# Point variants of a minibinder against a proteic killer suppression protein

Target, a proteic killer suppression protein from Bacteroidota: MNIEFENAALEELYTNGATQDHQYKRLPKDIIKRYIKVVNYIKGVRRLEDLFLIKSLHYEKKKGDLNGVDAVWINDQYRLFFYSSPDETGIIVNALLFEISKHYE

Starting design, a helical minibinder of 93 residues: GPEEEREVSEFVQEVKDNVDEMAREVAAVGTAAQVKDFSRLGLRLMVLLYHMQKRFGDLTDEELAEAKRRAEEMLASLQAQLEQILADYRASQ

Folding the sequences together gives this model.
């Protein structure tokens, strides 16, 4: 899929493995490494529906308060949220990454 | 409080409904490049609305007011894109 980062912090985490942004500067190094791997999985699939084939991602389209948000697991505690959109052929191939969210059970 | 949260939720829903209507028109008559540009700005607006609603309790009144102003500015930019798309479509008839 085509990847875009909604903010500089998410891009810095992906390209540099670190960021100065207060939201993510304390993120554990293991989580940053997993985030990079997850982004590479998303980048490597042809279209959104193919994410269901990567069972470790636990891909879902959220409902309720987060309706319309796409989510994958970084691990048991962290999620990567994105929005998806089609190209000119109607196939959903674009991902706008916008948050690494800590999941509380 | 509950009234302020409801007002934010109502604002968020109103903007989402407007974006959805515009997106349908853009899909019907826009070029691939116009659809892509509209979708890009539209999704960035959706992220802003996410933060306003999900993080309501974490934002100050000043931060909420600024987020609202930015959402209205982005919505106005989407409306201007749609007006240009409609003008280009009519000119091609």
């Amino acid at each position: 899929m085509n990847i875009e980062f909604e903010n500089a912090a998410l891009e810095e985490l992906y390209t540099n493995g670190a960021t100065q942004d207060h939201q993510y500067k304390r993120l554990p190094k293991d989580i940053i490494k997993r985030y990079i791997k997850v982004v590479n999985y998303i980048k490597g699939v042809r279209r959104l529906e193919d994410l269901f084939l990567i069972k470790s991602l636990h891909y879902e389209k959220k409902k309720g308060d987060l309706n319309g948000v796409d989510a994958v697991w970084i691990n048991d505690q962290y999620r990567l949220f994105f929005y998806s959109s089609p190209d000119e052929t109607g196939i959903i191939v674009n991902a706008l990454l916008f948050e690494i969210s800590k999941h509380y059970e | 409080g509950p009234e302020e949260e409801r007002e934010v939720s109502e604002f968020v829903q109103e903007v989402k409904d407007n974006v959805d209507e515009m997106a349908r028109e853009v899909a019907a008559v826009g070029t691939a490049a116009q659809v892509k540009d509209f979708s890009r700005l539209g999704l960035r607006l959706m992220v802003l609305l996410y933060h306003m609603q999900k993080r309501f309790g974490d934002l100050t009144d000043e931060e909420l007011a600024e987020a609202k102003r930015r959402a209205e500015e982005m919505l106005a930019s989407l409306q201007a894109q749609l007006e240009q798309i409609l003008a280009d479509y009519r000119a091609s008839q």

The site lay on the target's β-strands and adjoining loops. Target residues Leu66, Phe81, Tyr83, Leu96 and Phe98 formed a largely hydrophobic patch, bordered by the acidic Glu4, Glu6 and Glu99. The starting binder laid its second helix across this surface, with Leu43, Met46, Val47 and Tyr50 against the patch and Arg40, Arg44 and Arg55 paired with glutamates at the rim. All structures and effects on binding were estimated with a computational model, and none was measured.

Trial 1. The mutation R44G was predicted to diminish binding relative to the starting design, which remained the current lead. Binder Arg44, on helix 2, had formed a salt bridge with target Glu4, hydrogen-bonded to the backbone of Glu6 and rested against Leu96. Glycine kept none of these interactions. Their loss probably explained the result, and the flexibility of glycine may also have loosened the helix.

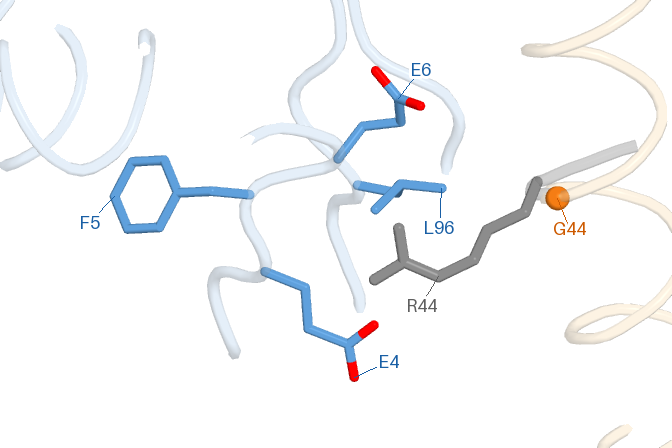
R44G beside target Glu4, Phe5, Glu6 and Leu96, with the old side chain in gray, the new residue in orange and target residues in blue. The close-ups each come from a single predicted structure, whose polar contacts are dashed; the text goes by what most predictions agree on, which may be fewer bonds.

Trial 2. Y50P was predicted to destabilize the complex severely. The binder's Tyr50 had lain against target Leu66, Phe81, Phe98 and Glu99, with a hydrogen bond to the last, whereas the proline variant could not be placed reliably on the target. Proline lacks both the aromatic ring and the backbone NH needed within a helix, so it may have disrupted packing and helix geometry together.

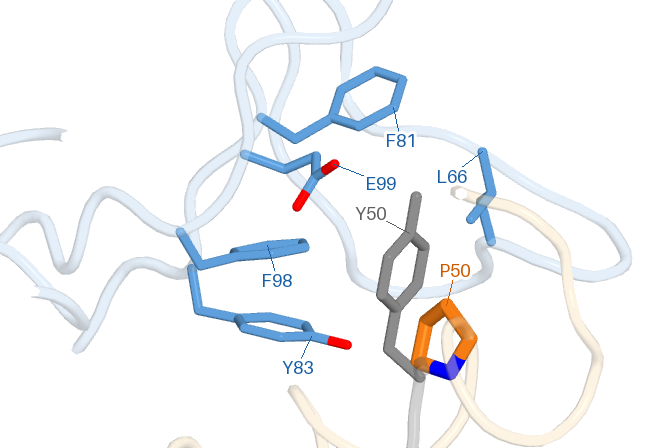
Y50P with target Leu66, Phe81, Tyr83, Phe98 and Glu99.

Trial 3. A strongly deleterious effect was predicted for M46V. Binder Met46 had leaned on target Tyr83, and with valine in its place the binding mode became uncertain. Both residues are hydrophobic, but valine is shorter, branched at the β-carbon and less suited to helices. It plausibly failed to reach a ring that the long, flexible methionine could cover.

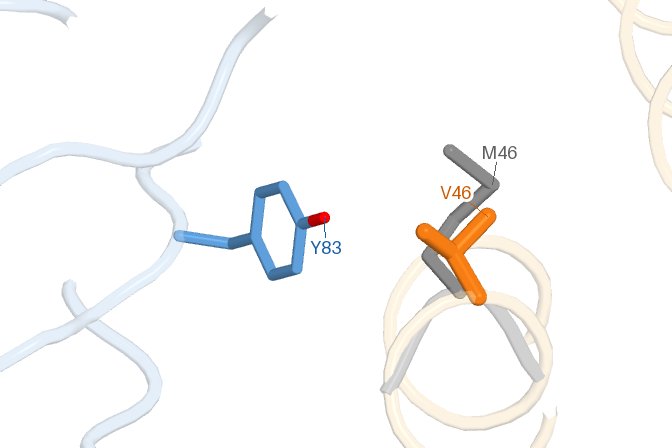
M46V next to target Tyr83.

Trial 4. Together, R40Q and R44V were predicted to diminish binding sharply. Both binder arginines had formed salt bridges with target Glu4, and Arg44 had also engaged Leu96 and the Glu6 backbone. No dependable bound structure emerged for the variant. Removing both positive partners of Glu4 was a likely cause, although the share of each mutation could not be separated.

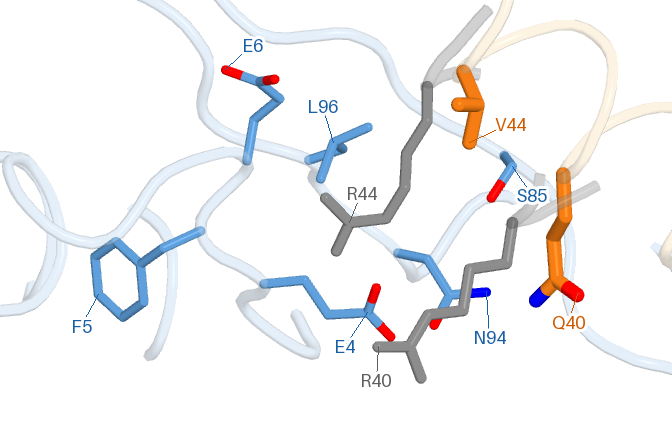
R40Q and R44V with target Glu4, Phe5, Glu6, Ser85, Asn94 and Leu96.

Trial 5. The charge reversal K54E was predicted to be very harmful. Lys54, on binder helix 2, had made no persistent contact with the target, yet the variant had no well-defined position on it. Lost contacts therefore did not explain the outcome. One possibility was repulsion between the new carboxylate and acidic target residues in the vicinity, such as Asp65.

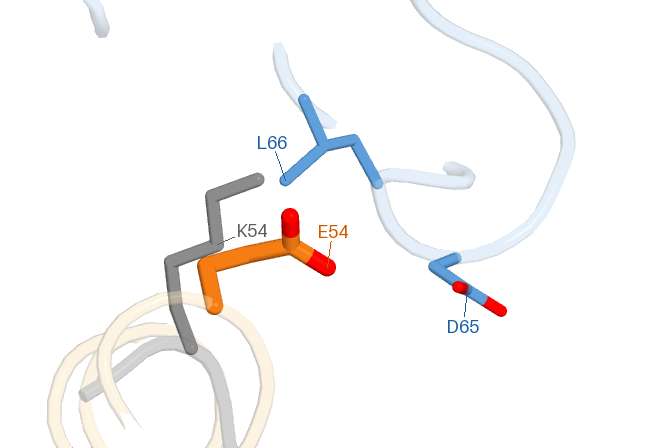
K54E near target Asp65 and Leu66.

Trial 6. Combining M46Y with Y50R was predicted to destabilize the complex. Binder Tyr46 retained the contact with target Tyr83 and added one with Leu66. Binder Arg50 still touched target Phe98 and formed a salt bridge with Glu99, but gave up the packing that tyrosine had made against Leu66 and Phe81. Poorer coverage of the hydrophobic patch may have outweighed the new charge pair, though neither mutation was tested alone.

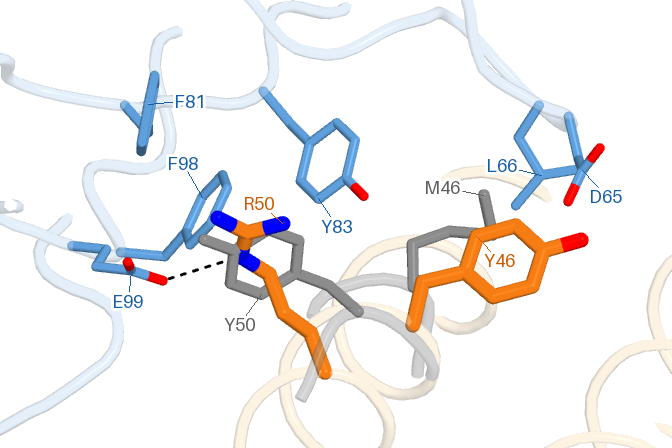
M46Y and Y50R among target Asp65, Leu66, Phe81, Tyr83, Phe98 and Glu99.

Trial 7. The pair R40K and V47M was predicted to be highly deleterious. In the current lead, binder Arg40 paired with target Glu4, and binder Val47 sat between target Glu6, Tyr83 and Phe98. The variant's docking was too uncertain to assign contacts. Methionine may have been too long for the space around valine, or lysine may have matched Glu4 less well than the broad guanidinium group of arginine. The trial did not distinguish between these explanations.

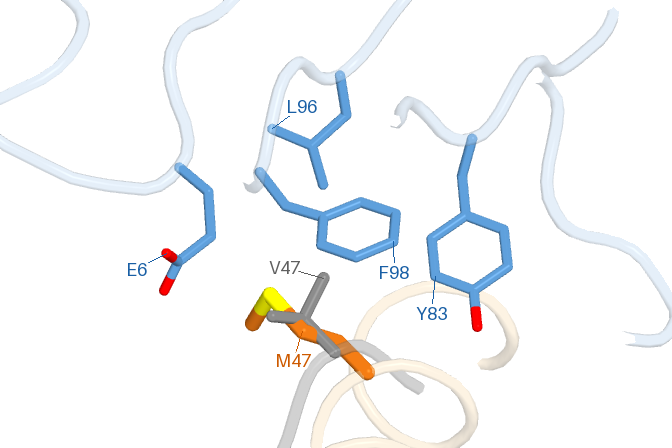
V47M with target Glu6, Tyr83, Leu96 and Phe98.

Trial 8. K54S was predicted to be neutral, and it was not carried forward. Neither lysine nor serine at this binder position held a lasting contact with the target. Set beside trial 5, this suggested that the penalty for glutamate had come from introducing a negative charge more than from removing the lysine.

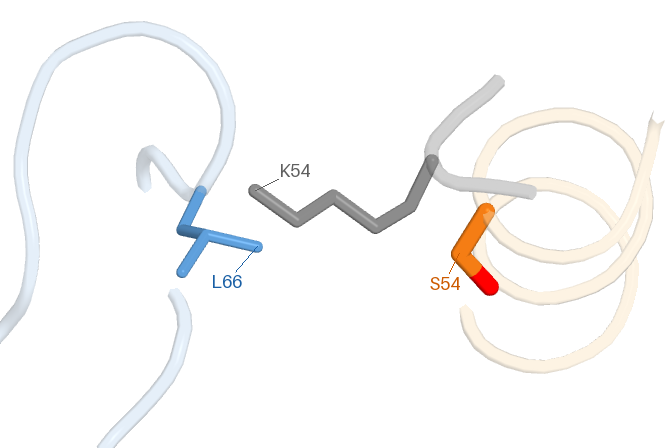
K54S near target Leu66.

Trial 9. Binding was predicted to diminish greatly with V47R. The compact binder Val47 had fitted against target Glu6, Tyr83 and Phe98, while the arginine variant yielded no trustworthy arrangement of the two chains. Despite the glutamates nearby, a long, charged side chain probably could not be accommodated beside the two aromatic rings.

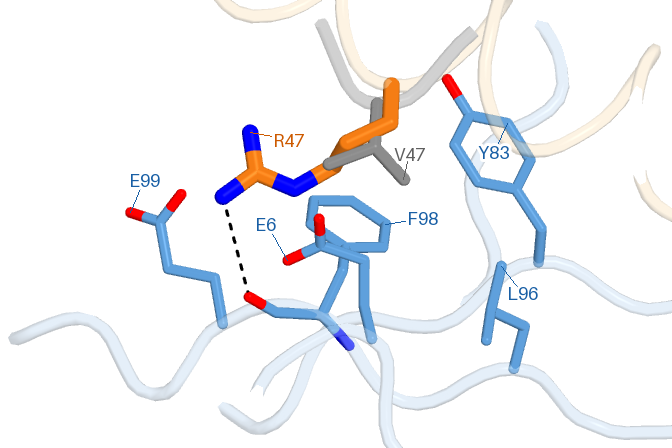
V47R with target Glu6, Tyr83, Leu96, Phe98 and Glu99.

Trial 10. The mutation R55T was predicted to be harmless, but offered no advantage and was not retained. Binder Arg55 had formed a salt bridge with target Glu99, which threonine could not maintain. In the variant, however, binder Lys54 paired with Glu99, and binder Leu43 gained a contact with target Leu96. The neighboring lysine thus appeared to compensate for the missing arginine.

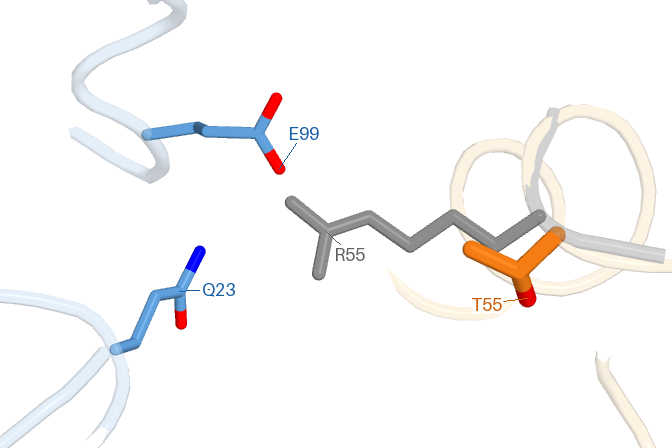
R55T with target Gln23 and Glu99.

Trial 11. At the same position, R55P was predicted to be harmful. The binder lost the arginine that had paired with target Glu99, and its placement became unreliable. Because threonine had removed the same salt bridge without evident cost, the likelier cause was distortion of the helix 2 backbone by proline.

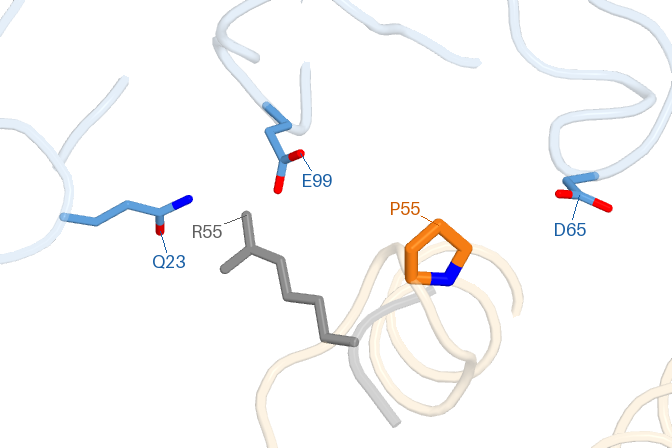
R55P, with the variant superimposed on the earlier design's pose, near target Gln23, Asp65 and Glu99.

Trial 12. Q53K was predicted to boost binding, and this variant replaced the starting design as the current lead. Neither glutamine nor lysine at this position on binder helix 2 touched the target consistently, so the contacts offered no explanation. An added positive charge may have been favorable at longer range, given the acidic rim of the site.

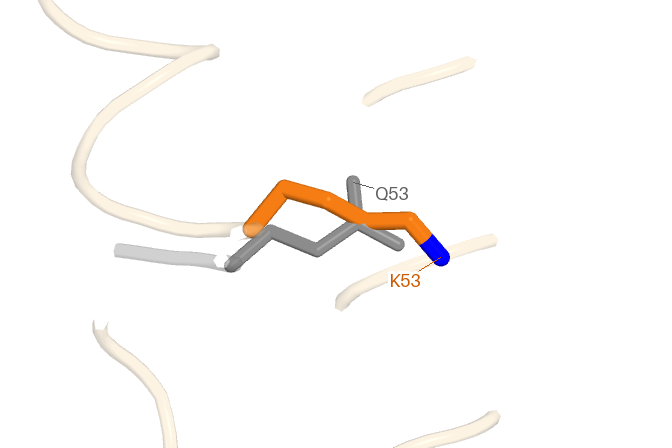
Q53K on the binder, with no target residue close enough to be shown.

Trial 13. Added to the Q53K design, A32K and R44V were predicted to destabilize the complex markedly. Binder residue 32 lay against target Glu88 as either alanine or lysine. At binder position 44, valine lost the salt bridge with target Glu4 and only grazed Leu96. Together with trials 1 and 4, this pointed to the loss of Arg44 as the probable cause, although a contribution from A32K could not be excluded.

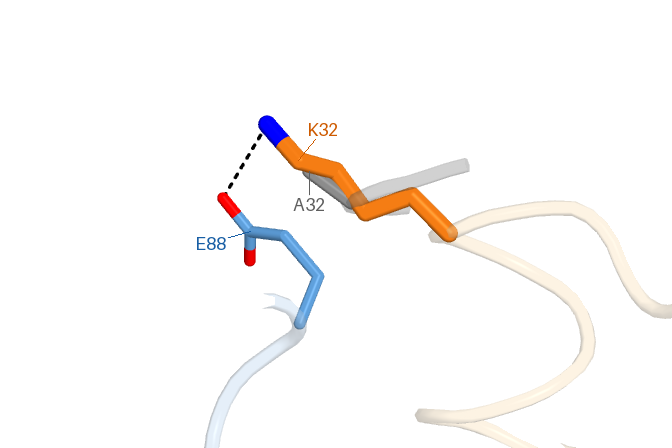
A32K next to target Glu88.

Trial 14. Y50N was predicted to be strongly deleterious. In the current lead, binder Tyr50 contacted target Leu66, Val69, Phe81, Phe98 and Glu99 and hydrogen-bonded to Glu99. With asparagine, the bound orientation could not be established. Asparagine can form hydrogen bonds but is small and polar, which suggested that the large nonpolar face of tyrosine supplied much of its value here.

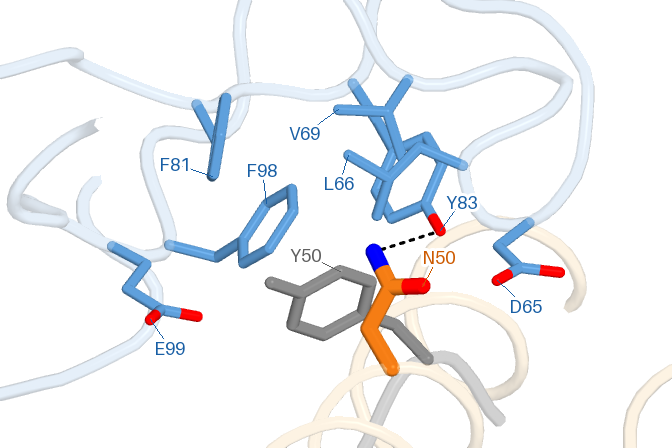
Y50N among target Asp65, Leu66, Val69, Phe81, Tyr83, Phe98 and Glu99.

Trial 15. Jointly, K16Q and E83A were predicted to be beneficial, and both joined Q53K in the current lead. On binder helix 1, Lys16 had brushed target Asn67, whereas Gln16 made marginal contact with target Tyr83. The binder's own residue 83, on helix 3, had no stable target contact before or after. These small differences did not clearly explain the gain, and it could not be assigned to either mutation alone.

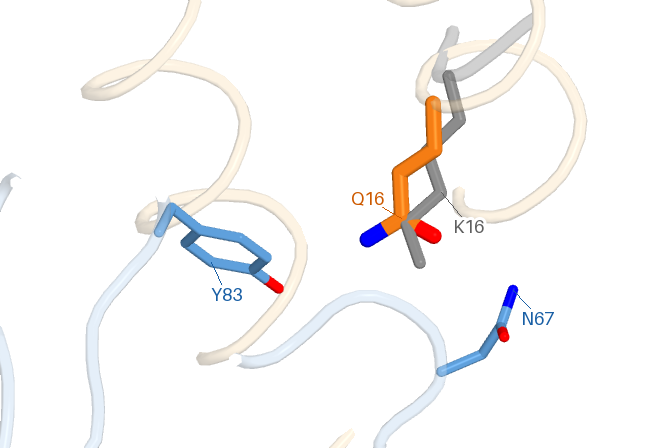
K16Q near target Asn67 and Tyr83.

Trial 16. L43I with M46F was predicted to leave binding essentially unchanged, and the current lead was kept. Binder Ile43 held on to target Tyr83 and Leu96 but lost Ser84 and Ser85, while binder Phe46 met target Tyr83 as methionine had. Elsewhere, binder Lys36 took over from Val35 against target Asp87 and Glu88, forming a salt bridge with the latter, and binder Tyr50 lost touch with target Val69. The surface around Tyr83 seemed to accept other sizable hydrophobic residues, with gains and losses roughly balancing.

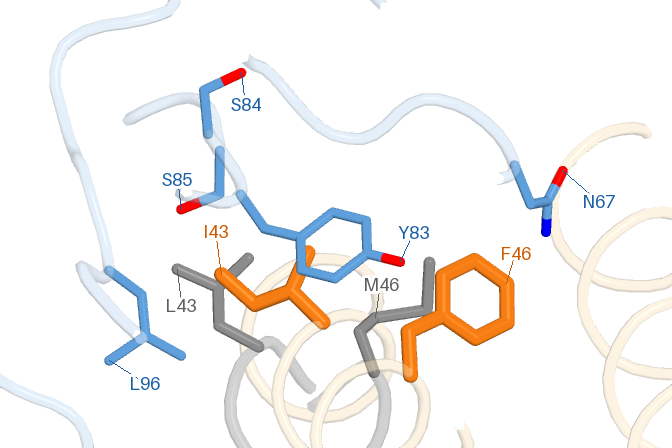
L43I and M46F with target Asn67, Tyr83, Ser84, Ser85 and Leu96.

Trial 17. The adjacent mutations K53R and K54G were predicted to diminish binding. Binder residue 53 only skimmed target Gly64 and Asp65 in either form. Binder Lys54 formed a salt bridge with target Glu99 in the current lead, and glycine removed it. That loss, or a less stable helix, could explain the contrast with trial 8, where Lys54 had no such pairing to lose. An effect of K53R also remained possible.

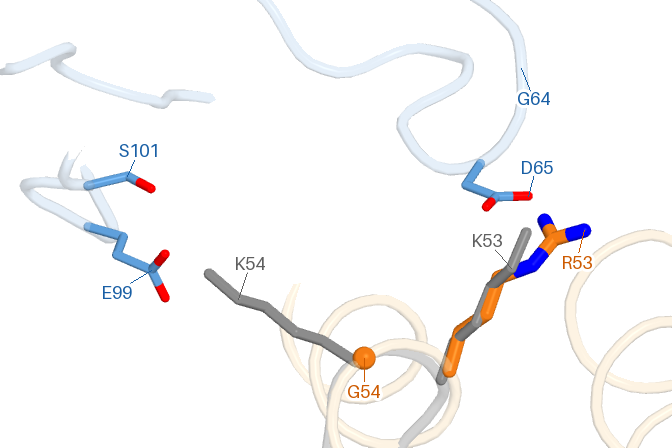
K53R and K54G with target Gly64, Asp65, Glu99 and Ser101.

Trial 18. H51R was predicted to stabilize the complex and was incorporated into the current lead. Binder His51, on helix 2, had made only glancing contact with target Glu99. Arginine formed a salt bridge with target Glu6 and a hydrogen bond to the backbone of Phe98. Its length and positive charge probably let it reach polar groups at the edge of the patch that the shorter, mostly uncharged histidine could not engage.

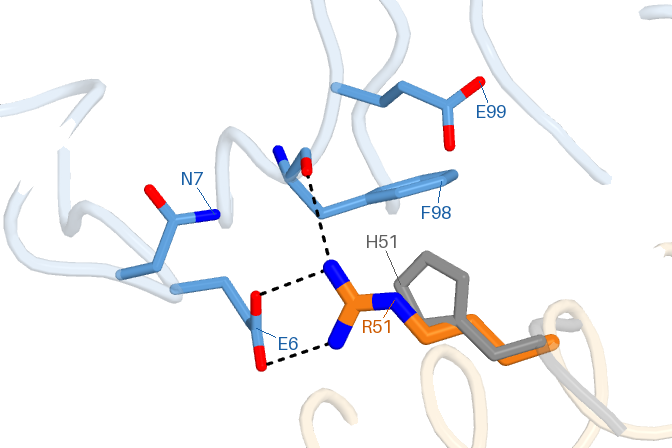
H51R with target Glu6, Asn7, Phe98 and Glu99.

The highest-ranked design of the series carried K16Q, H51R, Q53K and E83A, and it was predicted to bind far better than the starting design.

Final design: GPEEEREVSEFVQEVQDNVDEMAREVAAVGTAAQVKDFSRLGLRLMVLLYRMKKRFGDLTDEELAEAKRRAEEMLASLQAQLAQILADYRASQ

Its interface was modelled with confidence and remained centered on helix 2. Beyond the central contacts, binder Ser39 hydrogen-bonded to target Ser85, binder Val35 lay against target Asp87 and Glu88, and binder Ala32 also met Glu88. From helix 1, Gln16 hydrogen-bonded to target Tyr83 and Ala27 touched target Pro86.

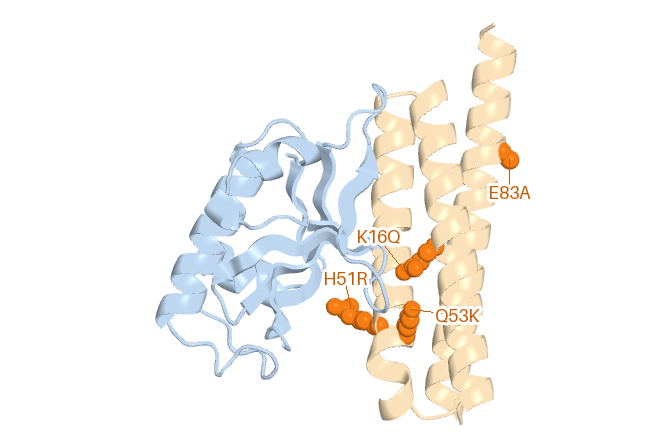
The whole final complex, with the target in pale blue, the binder in pale orange and the side chains that differ from the starting design as orange spheres.

Overall, the predictions favored a helix with a closely fitted hydrophobic face. At binder position 50 they favored tyrosine, which spanned target Leu66, Phe81 and Phe98 while hydrogen-bonding to Glu99. Position 47 appeared to need a compact nonpolar residue such as valine. Positions 43 and 46 covered target Tyr83 about equally well as leucine and methionine or as isoleucine and phenylalanine.

Around that core, the predictions favored positive side chains facing the target's acidic rim: binder Arg40 and Arg44 for target Glu4, and binder Arg51 for target Glu6. Lysine was also preferred to glutamine at binder position 53, whereas Arg55 was replaceable when Lys54 could take its place. They argued against removing Arg44, shrinking residue 46 to valine, placing a long side chain at 47, giving up the aromatic ring at 50, introducing a negative charge at 54, or putting proline into the binding helix.